# Side-chain substitutions in a nanobody directed at a DUF5659 domain-containing protein

Target, DUF5659 domain-containing protein: MSRDRLHGDLICTEDGYKTCDLYLAAFFATAGCPIKSTTRDAKKVFFLFENNELIEKLKSDYFLRQAKVDALSYADNIKSLKSLCASIIGSRDSHR

Starting nanobody, numbered sequentially along the chain: EVQLVESGGGLVQAGGSLRLSCVASGISISRHALAWYRQPPGNERDWVATITIDGTYYADSVKGRFTVSRDNAKNTLYLQMNSLEPEDTATYYCWDSPPMIWGQGTLVTVSS

Structure prediction before any mutation:
Amino acid sequence: MSRDRLHGDLICTEDGYKTCDLYLAAFFATAGCPIKSTTRDAKKVFFLFENNELIEKLKSDYFLRQAKVDALSYADNIKSLKSLCASIIGSRDSHR
Amino acid sequence: EVQLVESGGGLVQAGGSLRLSCVASGISISRHALAWYRQPPGNERDWVATITIDGTYYADSVKGRFTVSRDNAKNTLYLQMNSLEPEDTATYYCWDSPPMIWGQGTLVTVSS
Repeated sequence: MSRDRLHGDLICTEDGYKTCDLYLAAFFATAGCPIKSTTRDAKKVFFLFENNELIEKLKSDYFLRQAKVDALSYADNIKSLKSLCASIIGSRDSHR
Repeated sequence: EVQLVESGGGLVQAGGSLRLSCVASGISISRHALAWYRQPPGNERDWVATITIDGTYYADSVKGRFTVSRDNAKNTLYLQMNSLEPEDTATYYCWDSPPMIWGQGTLVTVSS
């Protein structure tokens, strides 16, 4: 049994942290972690973040309910990621 | 238009110091988490430092040598780099979210 499936929404990989939890991804972005890439697996969009000291702290803060961010910045980033997800899922990117 | 513009890069001898600036326009950065990244030649971008409403955070490779700060009146993020080493040679970028943007970068070259 892979340990990287225990949380469903956050997967630690050799490439970094990957999540399909939009609200967690928006928190990471709002807290200073750029989205490295996005991938699509069926109907889910995954956001990849670099694995570094900052992301480890932010992950802990979030799941221990100790996270703090500017509320409007977080709201804006959530809207932006929702739009990005809709674009990725709505596009059957068929160009080659 | 929202932009981040880095400046202050240049050529410096090992042991020297530089201060980088990242001026934001079109948005206020006063409540944002802001980050510095760097891209060494031929490598991927690496995290350097972040300033948040809760404090400042640094990669282990720069702790004690680099200091991130901001001046909200000037809408500017700074990186003070002391005791520079050849391994600090990179293009330095600032990052802001929202709207999730990068600056254009400023080149720092540290000669031995």

All structures and binding effects described here came from computation rather than experiment.

## A33→G

In CDR1 of the nanobody, A33 rested against target A31. With glycine in its place, predicted affinity was higher, and the variant became the template, the basis for further substitutions. G33 formed a backbone-to-backbone hydrogen bond with target T30, while binder A35 and T52 gained contacts with target G32 and A31, respectively. Removing the methyl group probably let the two main chains approach more closely.

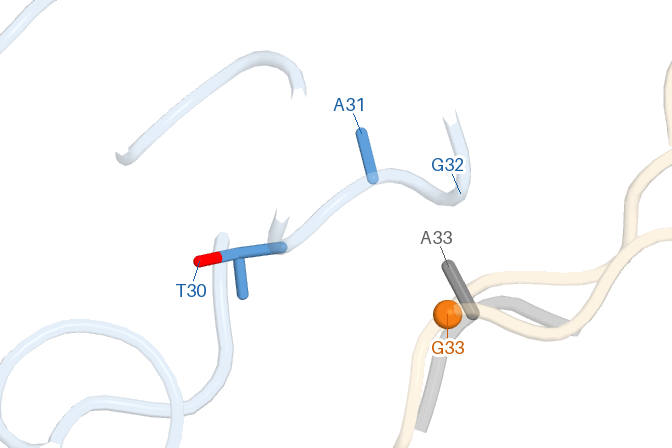
A33→G beside target T30, A31 and G32, with the old side chain gray, the new one orange and target residues blue. Here and below, any dashes link polar atoms that lie close in one sampled model; only those that persist from model to model count as bonds in the text.

## R31→A

R31 in CDR1 lay against target D70 and formed a salt bridge with it. The alanine variant ranked about the same, so arginine was retained. A31 of the binder still touched D70, but the ion pair disappeared, as did another between binder E44 and target K36. These bridges apparently contributed little, as is common when water competes for charged groups.

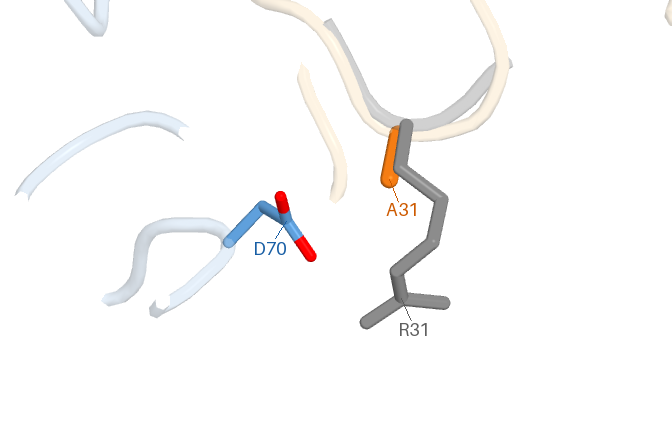
R31→A beside target D70.

## P98→G

The ring of CDR3 residue P98 sat against S73, D76 and N77 on a target helix. Glycine was expected to reduce affinity and was not adopted. It only grazed N77, and neighboring S97 shifted its hydrogen bond from the backbone of target A29 to that of T30. Lost side-chain packing and a more flexible loop could both have contributed.

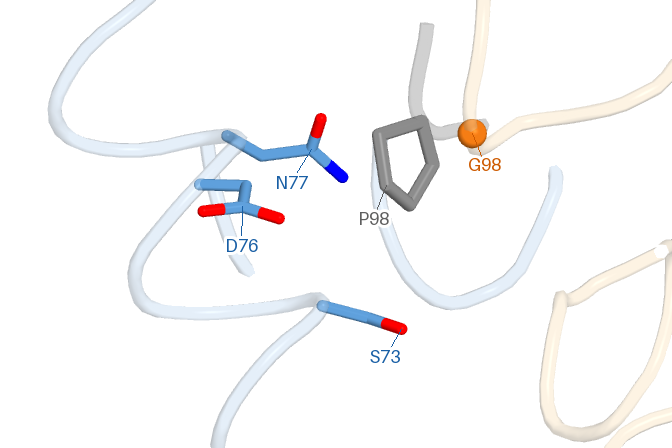
P98→G with target S73, D76 and N77.

## T52→N + I53→P + D54→F

In CDR2, T52 touched target A31, I53 touched target V69, and D54 lay against target K68, close to the like charge of target D61. The triple variant ranked higher and became the template. Binder N52 hydrogen-bonded to the backbone of target A31, P53 made no lasting contact, and F54 covered K68 and V69. Binder T50 also gained a hydrogen bond to the backbone of target G32. Better backbone pairing, aromatic packing and relief of repulsion were all plausible causes, but could not be separated.

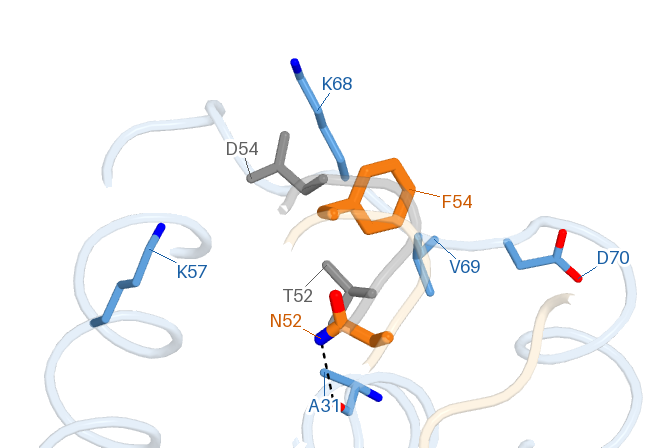
D54→F and T52→N with target A31, K57, K68, V69 and D70.

## H32→M + L34→T + A59→N

Binder H32 and L34 in CDR1 and A59 in CDR2 only brushed target S73, G32 and E53, respectively. Predicted affinity fell sharply, and the template was kept. M32 reached target T30, A31, V69 and D70, while T34 and N59 remained marginal and F54 lost target V69. The contacts did not readily explain so large a drop. Leucine at 34 usually points into the nanobody core, so the fold may have suffered.

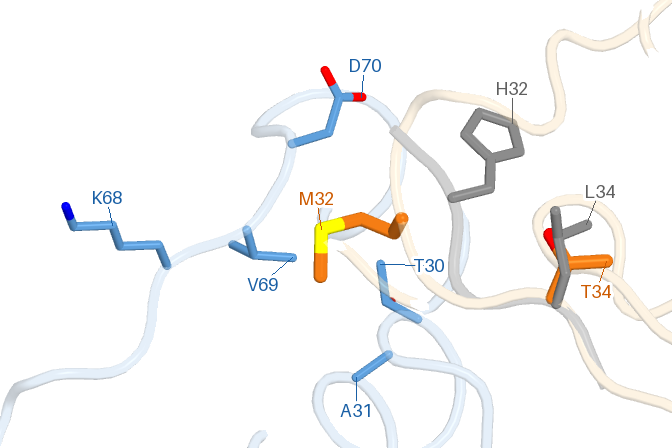
H32→M and L34→T near target T30, A31, K68, V69 and D70, with the old binder superimposed on the new pose.

## R31→S + F54→L + Y57→T

Binder R31 paired with target D70, F54 covered target K68 and V69, and Y57 in CDR2 lay on target L54 and K57. This variant ranked far worse and was set aside. No reliable binding arrangement emerged. Since alanine had been tolerated at 31, the loss of the two aromatic rings was the likelier cause.

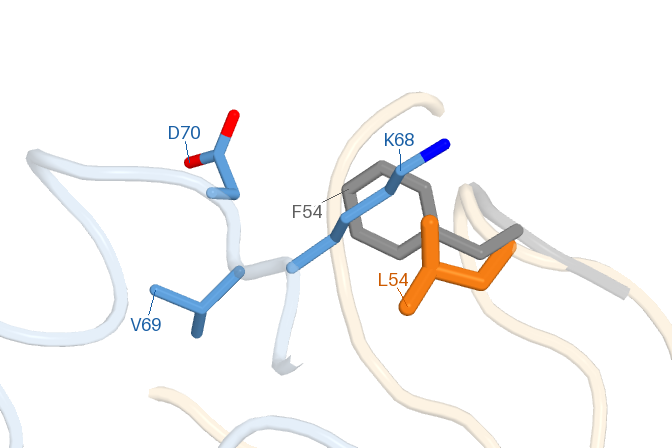
F54→L near target K68, V69 and D70, with the variant superimposed on the template's pose.

## R31→I + F54→W + Y57→R

The same binder positions, facing target D70, K68/V69 and L54/K57, received different side chains. The combination was expected to reduce affinity greatly, and the template stood. I31 and W54 kept their packing partners, while R57 gained a salt bridge to target D61 but lost target L54. The hydrogen bonds from binder G33 and T50 to the target backbone also vanished, suggesting that a new ion pair could not compensate for a poorer fit.

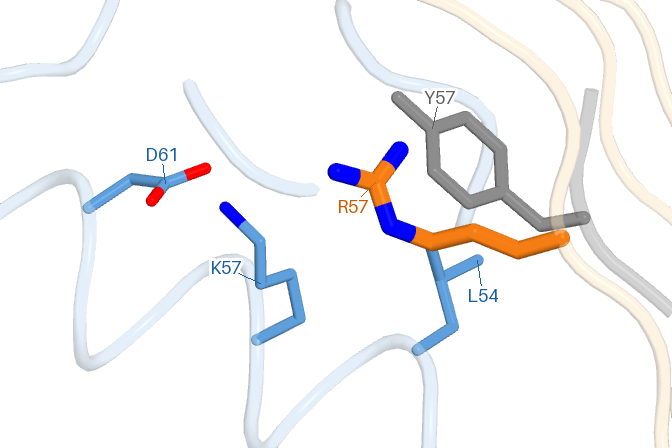
Y57→R with target L54, K57 and D61.

## F54→G + A59→V + W95→G

Binder F54 covered target K68 and V69, A59 skimmed target E53, and W95 in CDR3 spread across target A29, G32, C33 and P34. The variant ranked much lower and was dropped. It could not be placed on the target with confidence. Two glycines in place of aromatic rings presumably removed too much nonpolar surface, though each substitution's share was unknown.

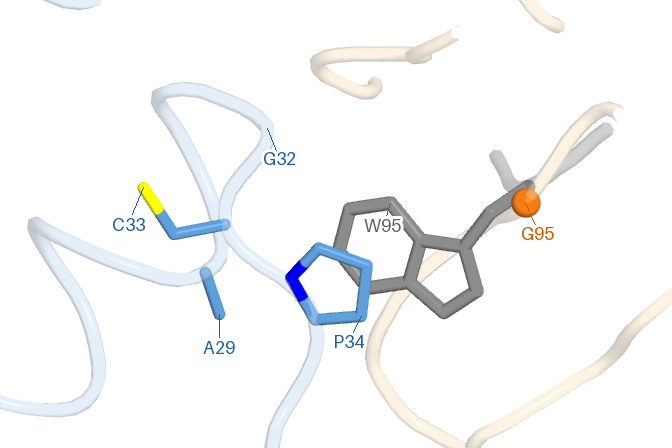
W95→G with target A29, G32, C33 and P34.

## Y57→G + Y58→P + S97→L

Binder Y57 rested on target L54 and K57, Y58 hardly reached target E53, and S97 in CDR3 hydrogen-bonded to target N77 and the backbone of A29. Predicted affinity was far lower, leaving the template unchanged. The modelled complex had no dependable orientation. Glycine removed a ring, proline may have distorted the strand, and leucine lacked serine's hydroxyl; any of these could have mattered.

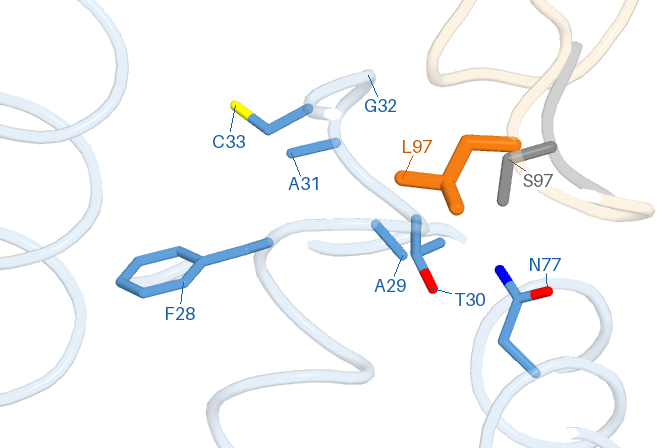
S97→L near target F28 through C33 and N77, with the variant superimposed on the template's pose.

## Y58→F + P98→V

Binder Y58 lay at the margin near target E53, and P98 now touched target S73 and D76. The pair was expected to enhance affinity and was carried into the template. F58 made no persistent contact, whereas V98 kept both partners. S97 exchanged its earlier hydrogen bonds for one from its backbone to target N77 and settled against T30. Valine may have allowed a better CDR3 conformation, but a contribution from F58 was not excluded.

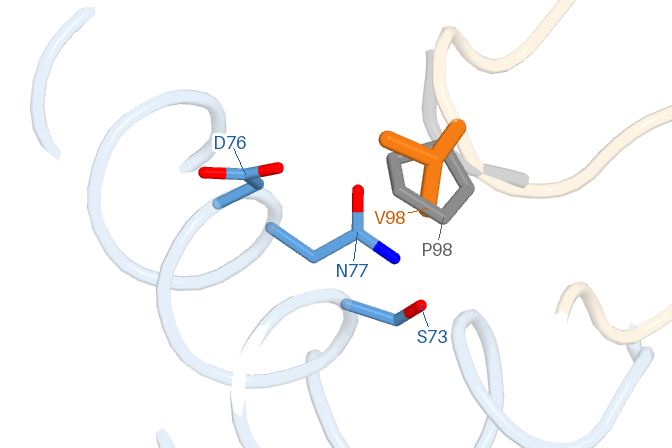
P98→V with target S73, D76 and N77.

## T50→Y

T50 in CDR2 hydrogen-bonded to the backbone of target G32 and nestled against G32 and L54. Tyrosine ranked far lower, so threonine stayed. Y50 touched target A31 instead, and binder N52 lost its hydrogen bond to that residue, although binder Y37 gained one to G32. The ring was probably too bulky for a site suited to a small polar side chain.

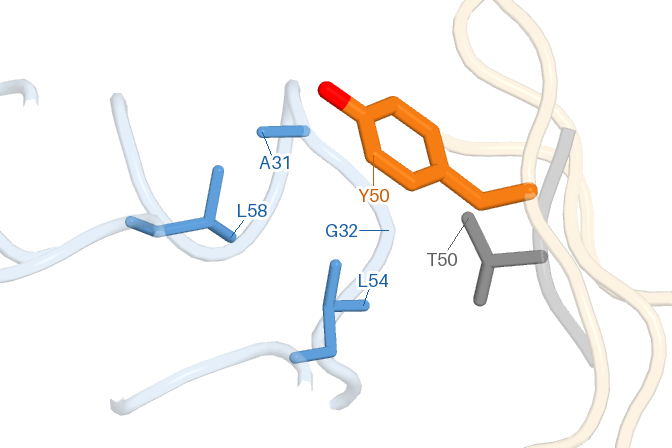
T50→Y with target A31, G32, L54 and L58.

## Y57→W + S97→Y + V98→P

Binder Y57 lay on target L54 and K57, S97 met target T30 and N77, and V98 touched target S73 and D76. A large fall in predicted affinity followed, and the template was retained. W57 preserved its contacts, but Y97 lay against target A29 and N77 without the hydrogen bond. P98 made only glancing contact, and binder M100 lost A29 and N77. Tyrosine may have crowded its CDR3 neighbors away from the target.

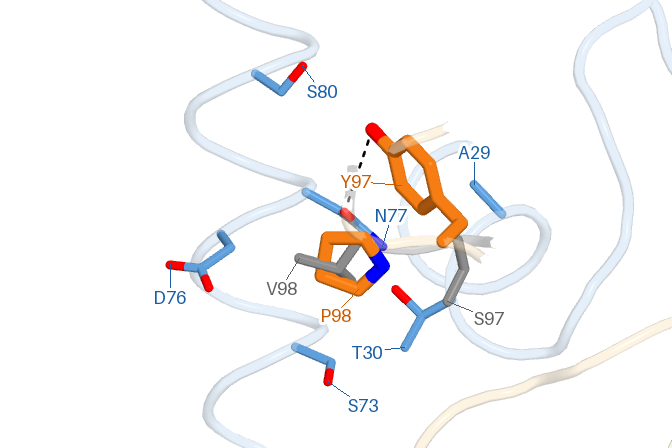
S97→Y and V98→P with target A29, T30, S73, D76, N77 and S80.

## R31→N + H32→D + P53→L

Binder R31 was paired with target D70, while H32 and P53 lightly touched target S73 and D70, respectively. This variant ranked worse and was not kept. N31 lost steady contact, D32 stayed peripheral, L53 leaned on D70, and binder V98 lost target D76. Adding negative charge while removing arginine may have been unfavorable near these target aspartates.

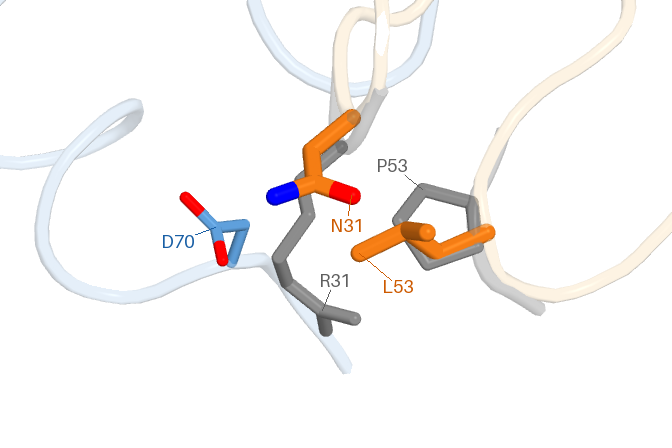
R31→N and P53→L beside target D70.

## F54→P

The ring of binder F54 spanned K68 and V69 in a target loop. Proline gave lower predicted affinity, so phenylalanine remained. P54 reached only K68, and binder T50 lost its hydrogen bond to target G32. This isolated substitution suggested that phenylalanine's reach mattered, although proline may also have altered the CDR2 backbone.

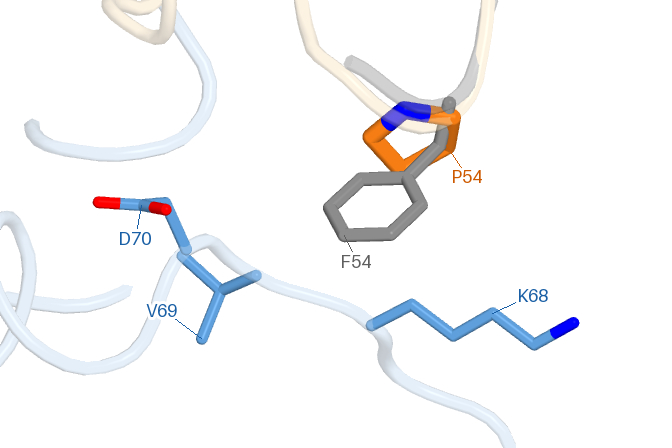
F54→P with target K68, V69 and D70.

## P53→F + F54→W + S97→T

Binder P53 skirted target D70, F54 covered target K68 and V69, and S97 engaged target T30 and N77. Enlarging all three was expected to reduce affinity substantially, and the template held. F53 remained marginal, W54 lost V69, and T97 touched target A29 and T30 without bonding to N77. The extra bulk apparently fitted less well, though no single position could be blamed.

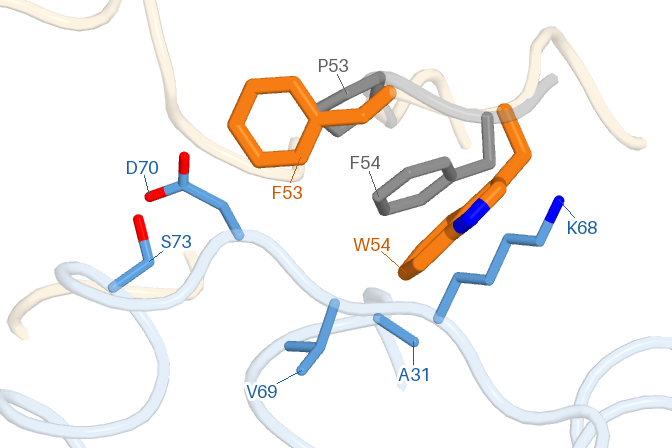
F54→W and P53→F with target A31, K68, V69, D70 and S73.

## R31→L + T50→D + S97→H

Binder R31 formed its salt bridge with target D70, T50 bonded to target G32, and S97 bonded to target N77. The variant ranked far worse and was discarded. The modelled nanobody bound in a different arrangement, with L31 against target S80, D50 hydrogen-bonded to S87, and H97 against S83, A86 and S87. Charge at 50 and bulk at 97 may have been incompatible with the original site.

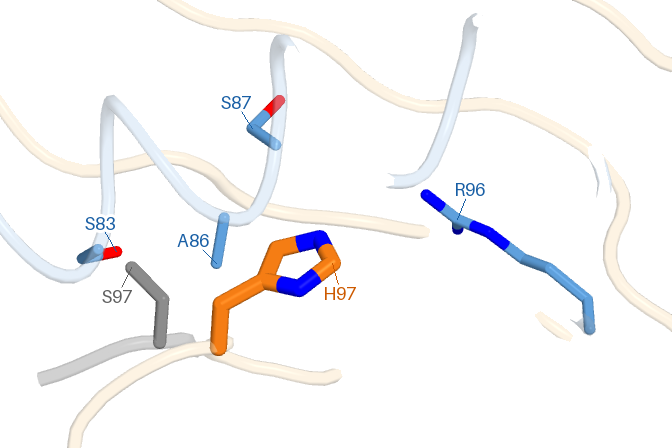
S97→H near target S83, A86, S87 and R96, with the old binder superimposed on the new pose.

## What the predictions favored at this target

The best design carried A33→G + T52→N + I53→P + D54→F + Y58→F + P98→V. It ranked far better than the starting nanobody, and its interface was predicted with confidence.

Final nanobody: EVQLVESGGGLVQAGGSLRLSCVASGISISRHGLAWYRQPPGNERDWVATINPFGTYFADSVKGRFTVSRDNAKNTLYLQMNSLEPEDTATYYCWDSVPMIWGQGTLVTVSS

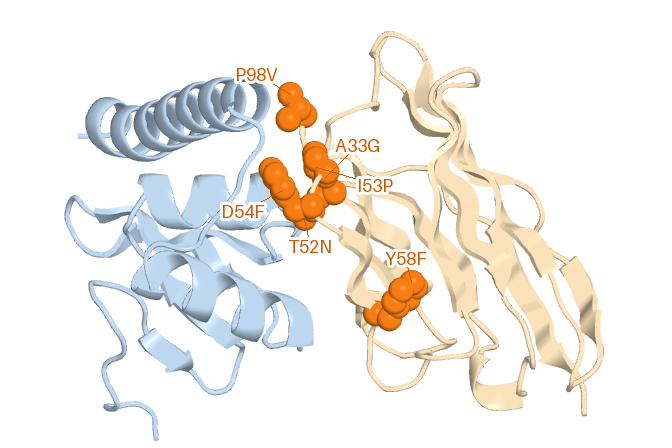
The final complex, with the target pale blue, the binder pale orange and side chains that differ from the start as orange spheres.

The predictions favored a close approach to target T30–G32, where a helix gave way to a loop and exposed its backbone. Glycine at binder 33, threonine at 50 and asparagine at 52 suited this region, the last two supplying hydrogen bonds in the final model.

Around this center, the favored side chains were largely aromatic or nonpolar: binder F54 on target K68 and V69, Y57 on L54 and K57, W95 on A29 and G32–P34, and V98 on S73 and D76. Binder W47, Y37, W102 and M100 added packing but were never varied. Small S97 fitted beside target T30 and N77, whereas the salt bridge from binder R31 appeared dispensable.

The clearest substitutions to avoid were a bulky ring at binder 50, proline at 54 and glycine at 98. Every variant that replaced Y57 or W95, enlarged S97 or placed tryptophan at 54 also ranked far lower, although those substitutions were tested only in combinations.